# A nanobody against a phosphopantetheine-binding protein

The surface this nanobody covers lies near the N terminus of its target, where a loop runs into a helix bearing several acidic side chains. The target is a phosphopantetheine-binding protein from Burkholderiales, or possibly one domain of it. All structures and effects on binding described here come from computer prediction, and none has been measured in a laboratory.

Target sequence: MNTNAFDPKGLSSEEISLEIQDWLVRHIGDLLSLPVDKVPVDAPFDRYGLDSAAAVGMIGDLGDWLGKTLEPTLPYDYPTAQQLADHLAAVIADAPVHSESPALSTT

Starting nanobody: DVQLQASGGGSVQAGGSLRLSCVASQNILTIKMMGWYRQVPGSQRERVALIHGGRTTYAGSVEGRFTISRDNAKNSIYLQMNNLKPEDSAVYYCRAYKNTLYWGQGTQVTVSS

Structure prediction before any mutation:
Amino acid sequence: MNTNAFDPKGLSSEEISLEIQDWLVRHIGDLLSLPVDKVPVDAPFDRYGLDSAAAVGMIGDLGDWLGKTLEPTLPYDYPTAQQLADHLAAVIADAPVHSESPALSTT
Amino acid sequence: DVQLQASGGGSVQAGGSLRLSCVASQNILTIKMMGWYRQVPGSQRERVALIHGGRTTYAGSVEGRFTISRDNAKNSIYLQMNNLKPEDSAVYYCRAYKNTLYWGQGTQVTVSS
């Protein structure tokens, strides 16, 4: 579990989504060697070069940061950074103790 | 810990303007999400304006009249409030998120008709 990386307490779903979008654009920018301002939040991942293997790795890293186990198929259901972030933010805002999988809480 | 000091409240007639300031105790380059919230007695605090990196959002009731801005050199954010209405009367709070939420003390805005 990644302590001190992400604490959604007191944030709205929209605010959680903004934090997740920020993480996504930084991560994608690093993967694709793009400046963060050239990573579109509203375009499908495959339109700007994020392939399926990179997307799966991204979901794993995102889950580690959020402290959750995430389905690797999420980028197919939510194919833009904004859609993915909005979905996850809604899940996080609705279930402050965990609802899907207790990506293991260790301490 | 982030300490926030809000100021600039006061009394003004409807149609007037005020500028709120919020100074942070830490370098705001490390704080991406900051904003202004307001509370009328008997209600929950509501978002007025939010800045996250370079993106701003506003409550619909203030859009076009209020502008949030950021001055990194002064470790401050501002809320420029134009065309004030009596409905804007509230205690205004500055808020920052850095790993967790931090709130400033409120500053009273009173708009008389």
């Amino acid at each position: 579990m990644n302590t001190n990386a992400f604490d959604p307490k007191g944030l709205s779903s929209e605010e959680i989504s903004l934090e997740i979008q920020d993480w996504l654009v930084r991560h994608i920018g690093d993967l694709l060697s793009l400046p963060v301002d050239k990573v579109p939040v509203d375009a499908p991942f495959d339109r700007y070069g994020l392939d399926s293997a990179a997307a799966v790795g991204m979901i794993g890293d995102l889950g580690d940061w959020l402290g959750k186990t995430l389905e690797p198929t999420l980028p197919y259901d939510y194919p833009t950074a904004q859609q993915l972030a909005d979905h996850l933010a809604a899940v996080i805002a609705d279930a402050p103790v965990h609802s899907e999988s207790p990506a293991l809480s260790t301490t | 810990d982030v300490q926030l000091q809000a100021s600039g409240g006061g009394s003004v007639q409807a149609g007037g303007s005020l500028r709120l300031s919020c100074v942070a105790s830490q370098n705001i380059l490390t704080i991406k999400m900051m904003g202004w919230y307001r509370q009328v007695p008997g209600s929950q605090r509501e978002r007025v304006a939010l800045i996250h990196g370079g993106r701003t959002t506003y409550a619909g009731s203030v859009e076009g009249r209020f502008t949030i801005s950021r001055d990194n050199a002064k470790n401050s954010i501002y809320l420029q409030m134009n065309n004030l209405k009596p409905e804007d009367s509230a205690v205004y709070y500055c808020r920052a998120y850095k790993n967790t939420l931090y709130w400033g003390q409120g500053t009273q805005v009173t708009v008389s008709s």

Residues are numbered sequentially along each chain, without an antibody numbering scheme. The target's loop includes D7, G10 and L11, and its helix presents E14, E15, L18, E19 and D22. Each trial makes one swap in the baseline, meaning the best design so far, and is compared with it.

## CDR2 and the far end of CDR3

In trial 1, introducing L50I into the binder lowers its predicted affinity. L50, in CDR2, only grazes the target's E15 and L18, and with isoleucine the complex cannot be placed reliably. Such light contacts explain little. Isoleucine branches at the β-carbon, next to the backbone, which may fit poorly here. The swap is dropped.

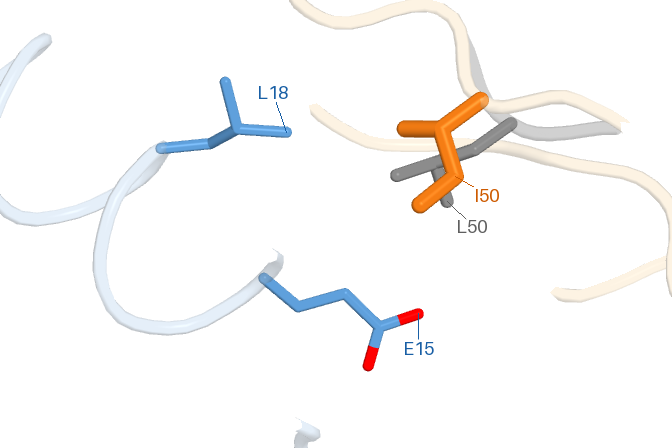
L50I beside target E15 and L18, with the old side chain in gray, the new one in orange and target residues in blue. Here and below, any dashes link polar atoms that lie close in one sampled model; the text goes by what most predictions agree on, which may be fewer bonds.

Trial 2 builds T57S from the baseline, and the variant is predicted to bind about equally well. Threonine and serine at this CDR2 position each just brush the target's E14, so the missing methyl group probably contributes little. The baseline keeps T57.

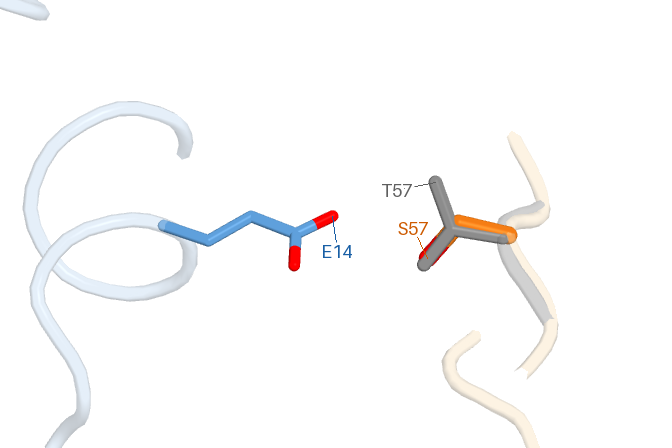
T57S near target E14, with the old binder laid onto the new pose.

Trial 3, L101T, is flagged for a predicted loss of affinity. The binder's L101, in CDR3, rests against G10 and L11 of the target loop, while the variant has no dependable pose. Threonine is shorter and more polar, and likely covers this nonpolar patch less well. Leucine stays.

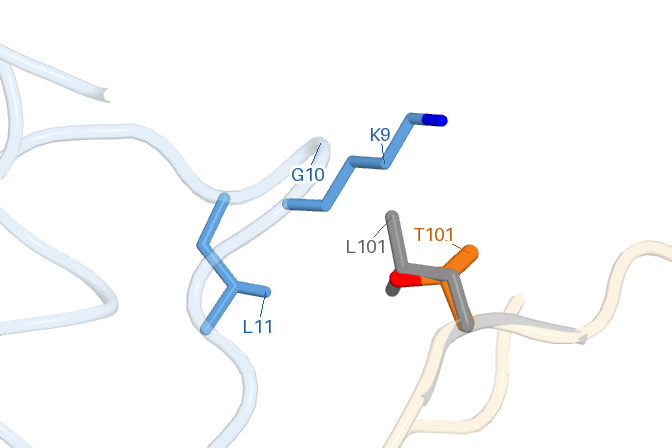
L101T near target K9, G10 and L11, with the variant laid onto the baseline pose.

In a word, the prediction for L50V in trial 4 is worse. Leucine's faint contact with the target's E15 and L18 gives way to an uncertain binding arrangement. Valine shares isoleucine's β-branch, which strengthens the suspicion that shape matters at this position. The baseline is unchanged.

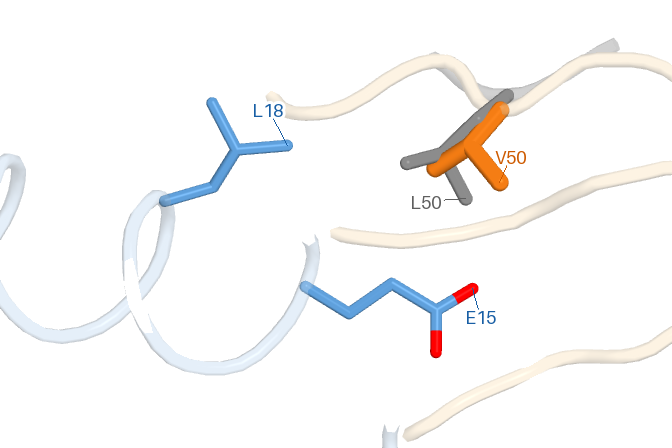
L50V beside target E15 and L18.

## Where the target's loop meets its helix

In trial 5, the binder bearing Y97K underperforms the baseline in the prediction. Y97, in CDR3, lies against the target's D7, L11 and E19 and hydrogen-bonds to the backbone of D7. Lysine might seem a good partner for these acids, but it yields no trustworthy pose. A flexible, charged chain is probably a poor substitute for a flat ring, and the swap is discarded.

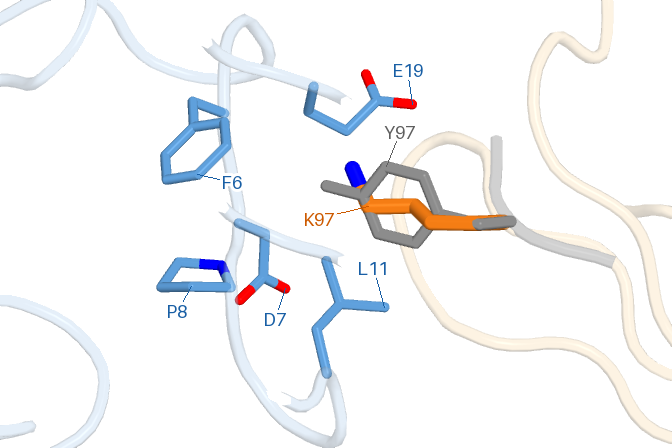
Y97K among target F6, D7, P8, L11 and E19, with the variant laid onto the baseline pose.

For Y97E in trial 6, the computed call is weaker binding than the baseline. The complex is again too uncertain to read. Glutamate removes the ring and would put negative charge near the target's D7 and E19. Since either charge fares worse, the lost ring is the simpler explanation. Y97 is retained.

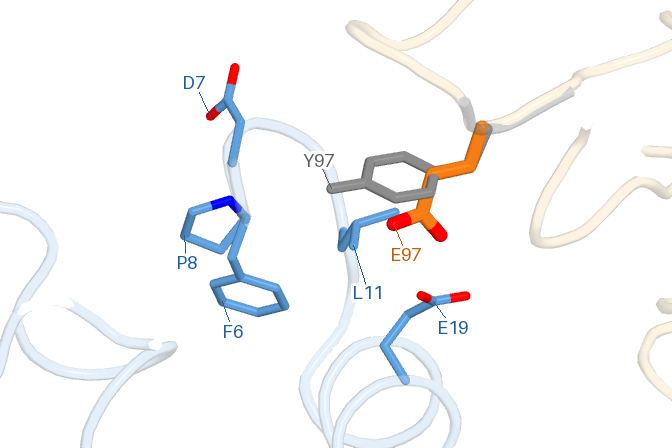
Y97E among target F6, D7, P8, L11 and E19, with the variant laid onto the baseline pose.

Introducing L50F in trial 7 leaves predicted affinity about the same. Phenylalanine makes real contact with the target's L18, which leucine only skims. Elsewhere, the binder's K32 stops packing against target R26, and its M33 parts from target L11, so the changes may cancel out. Like leucine, phenylalanine has no β-branch, which fits the idea that this position dislikes one. The baseline keeps L50.

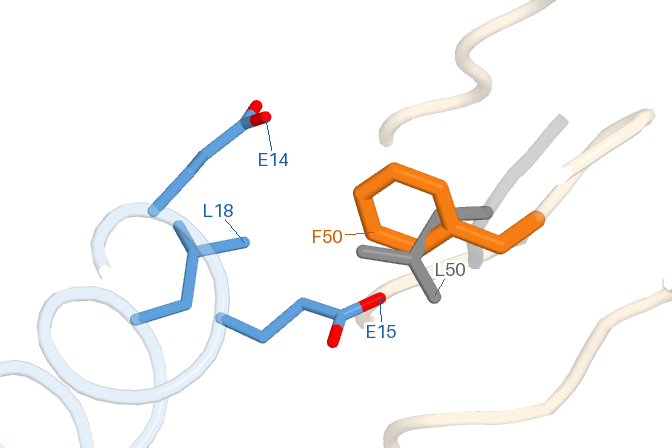
L50F beside target E14, E15 and L18.

Trial 8 builds R95M from the baseline, and it is predicted to be the weaker binder. R95, in CDR3, forms a salt bridge with the target's E15. Methionine is long but uncharged and cannot make that bridge, a likely reason why no convincing pose emerges. Arginine stays.

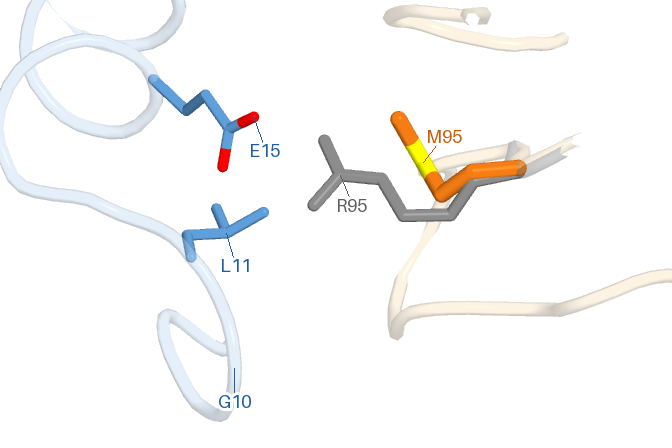
R95M near target G10, L11 and E15, with the variant laid onto the baseline pose.

## The two flanks of the site

Trial 9, K32R, is flagged for a large predicted gain in affinity. K32, in CDR1, packs against the target's D22 and forms a salt bridge with it, but also lies against the target's R26, a like charge. Arginine keeps the packing and the bridge with D22 and no longer contacts R26, while the binder's M33 loses touch with target L11.

Arginine's flat guanidinium group is well shaped to pair with a carboxylate, and relief from the nearby positive charge may help too. K32R becomes the baseline.

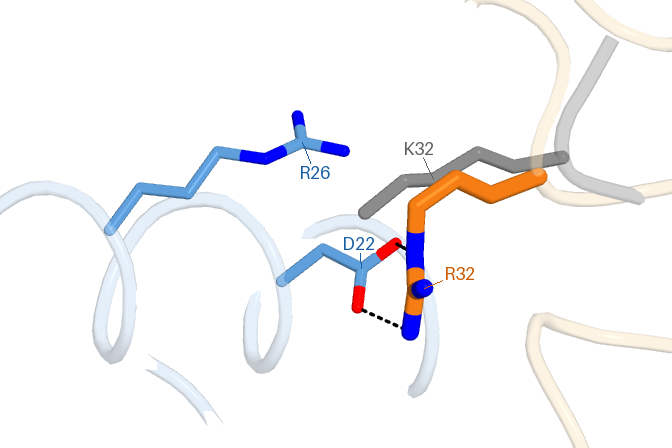
K32R beside target D22 and R26.

The predicted verdict on L101K in trial 10 is much worse. Leucine's contact with the target's G10 and L11 is replaced by a complex that cannot be modelled with confidence. Together with the threonine result, this suggests that the patch favors a nonpolar partner, even on a largely acidic target. L101 remains.

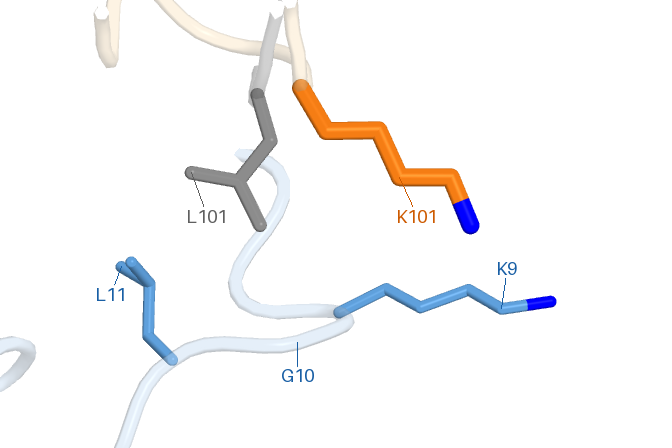
L101K near target K9, G10 and L11, with the variant laid onto the baseline pose.

In trial 11, the binder bearing R32G is predicted to fall far short of the baseline. Glycine has no side chain to pack against the target's D22 or to form a salt bridge with it, and the pose becomes unreliable. It may also loosen CDR1. Merely staying clear of target R26 appears insufficient, and R32 is kept.

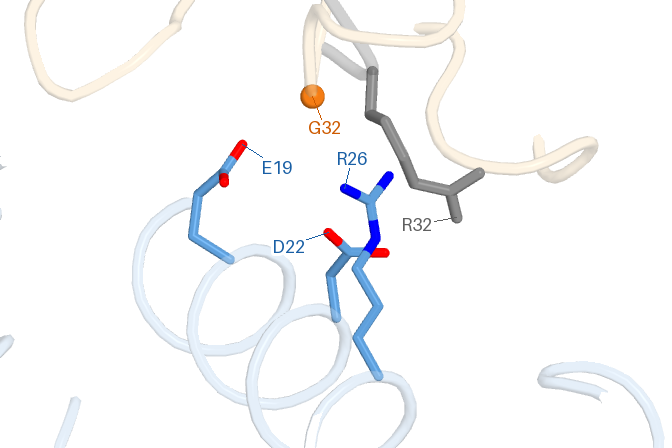
R32G near target E19, D22 and R26.

## Across the face of the helix and loop

For Y97F in trial 12, the computed call is stronger binding than the baseline. Removing the hydroxyl costs the hydrogen bond to the target's D7 backbone, but the ring still lies against D7, L11 and E19 and now reaches target F6 too. Nearby, the binder's N99 trades contact with target A5 for contact with N4 and gains a hydrogen bond to the backbone of T3.

The less polar ring seems to seat CDR3 better against the loop, outweighing the bond it gives up. Y97F joins K32R in the baseline.

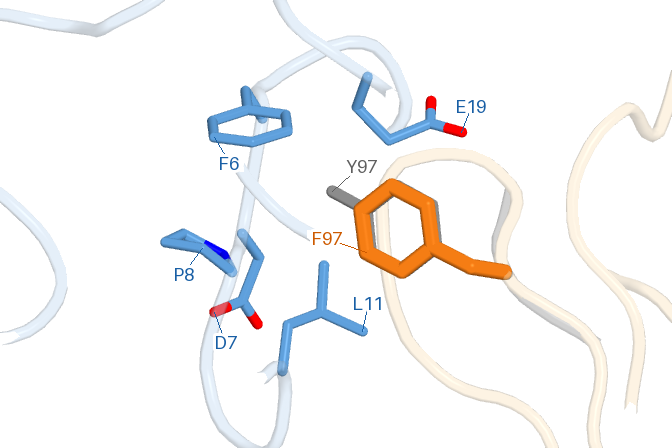
Y97F among target F6, D7, P8, L11 and E19.

Introducing H52R in trial 13 sharply lowers predicted affinity. In the baseline, this CDR2 histidine sits against the target's L18 and hydrogen-bonds to E19 and D22. Arginine offers positive charge to those acids, yet gives no credible pose. It may be too long to reproduce the geometry of the compact ring, and H52 stays.

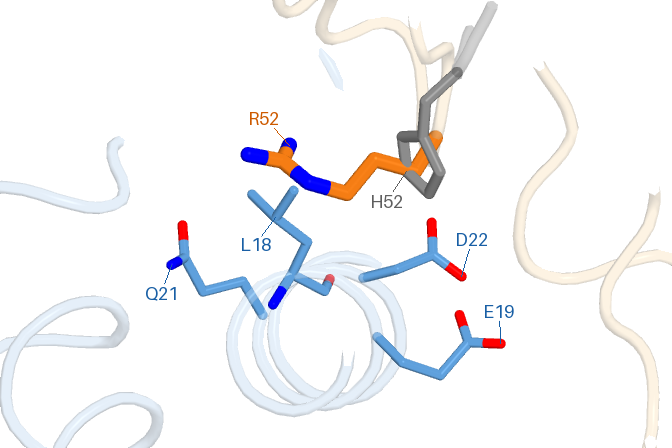
H52R near target L18, E19, Q21 and D22.

Trial 14 builds M33Y from the baseline, and it is expected to be a far weaker binder. M33, in CDR1, nestles against the target's E15 and E19. With tyrosine the docking is unresolved, perhaps because a broad, rigid ring cannot fit where a slender, flexible chain does. The swap is not kept.

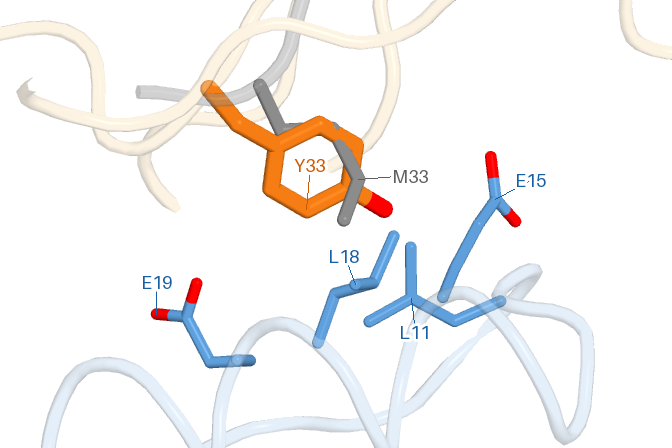
M33Y near target L11, E15, L18 and E19.

Trial 15, R32K, is flagged for a large predicted loss of affinity. It restores the original lysine, now alongside F97. The salt bridge with the target's D22 survives, but the packing against it does not. The binder's H52 goes from hydrogen-bonding with D22 to simply touching it, and its N99 loses the bond to the target's T3 backbone.

This lysine is not modelled close to target R26, so repulsion is unlikely to be the whole explanation for arginine's advantage. Its shape and fit against D22 probably matter as well. The baseline keeps R32.

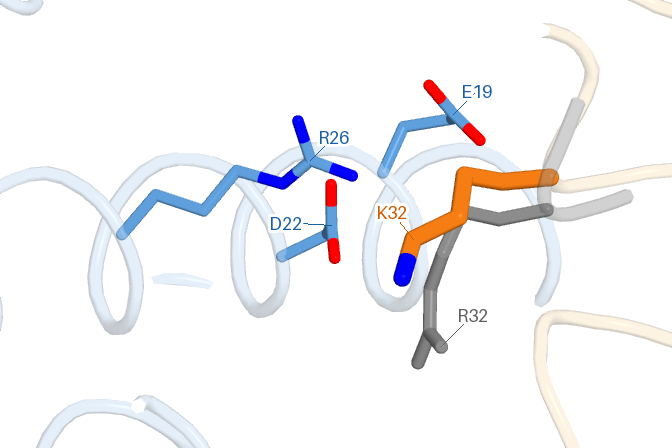
R32K near target E19, D22 and R26.

Summed up briefly, the prediction for F97H in trial 16 is much worse. Histidine touches the target's F6 and L11 and restores a hydrogen bond to the D7 backbone, but gives up phenylalanine's packing against D7 and E19. A smaller, more polar ring apparently fills this space too poorly for the bond to compensate. F97 is retained.

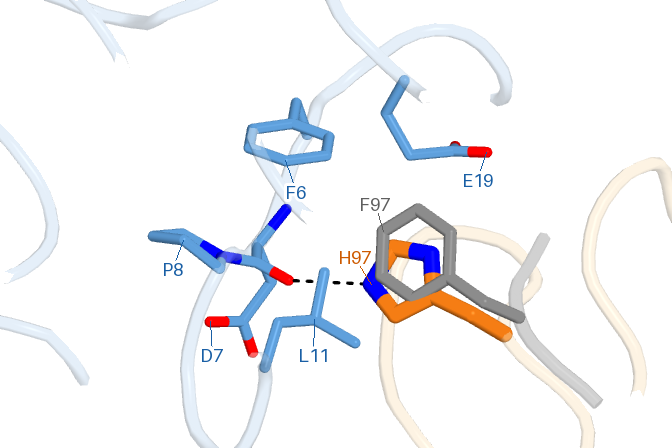
F97H among target F6, D7, P8, L11 and E19.

In trial 17, the binder bearing T100I is predicted to underperform the baseline. T100, in CDR3, both touches the target's D7 and hydrogen-bonds to it. Isoleucine keeps the contact but has no hydroxyl for the bond, and the neighboring N99 loses its bond to the target's T3 backbone. This hydroxyl seems to help hold CDR3 against the loop, and threonine stays.

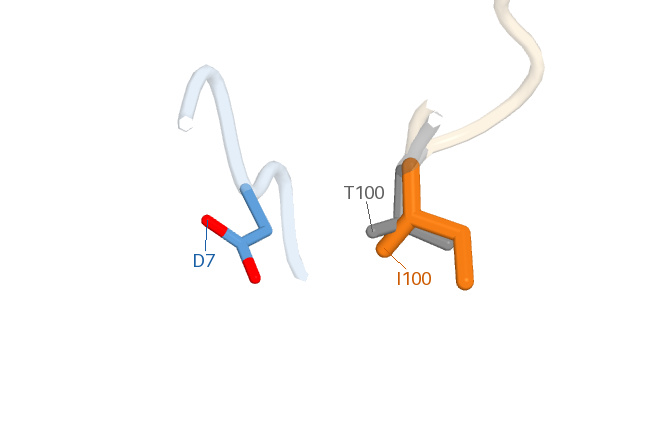
T100I beside target D7.

## The whole interface

The best design overall carries K32R and Y97F. It is predicted to bind far better than the starting nanobody, although its modelled interface is only moderately confident.

Final nanobody: DVQLQASGGGSVQAGGSLRLSCVASQNILTIRMMGWYRQVPGSQRERVALIHGGRTTYAGSVEGRFTISRDNAKNSIYLQMNNLKPEDSAVYYCRAFKNTLYWGQGTQVTVSS

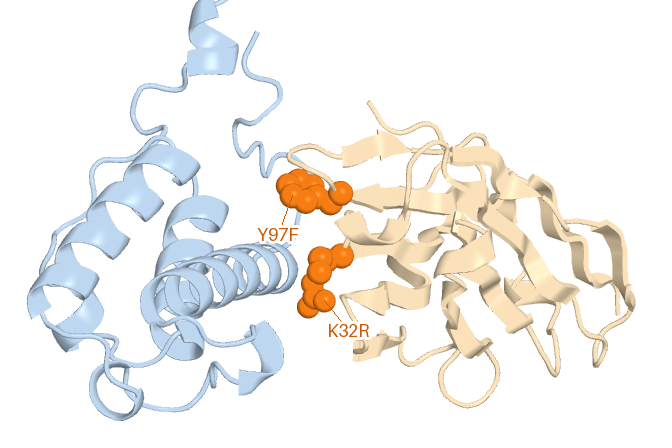
The whole final complex, with the target in pale blue, the binder in pale orange and the side chains changed by K32R and Y97F as orange spheres.

Along the target's acidic helix, the predictions favor charged and polar partners of the right shape: binder R32 against target D22, R95 against E15, and a compact H52 bonding to E19 and D22. Flexible M33 fits against E15 and E19. The binder's framework adds Y37, which hydrogen-bonds to E15, and R47, which forms salt bridges with E14 and E15, though neither was varied.

Along the target's loop, the predictions favor nonpolar packing supported by hydrogen bonds. Binder F97 spans target F6, D7, L11 and E19, while L101 covers G10 and L11. T100 offers its hydroxyl to D7, and N99, also never varied, bonds to the backbone at T3 and D7.

Binder position 57 tolerates serine and position 50 tolerates phenylalanine, with no predicted gain. The predictions argue against β-branched residues at 50, charged residues or histidine at 97, threonine or lysine at 101, tyrosine at 33, lysine or glycine at 32, and losing the charge at 95 or the hydroxyl at 100. They also argue against adding positive charge simply because the target is acidic: arginine is favored at 32 and strongly disfavored at 52.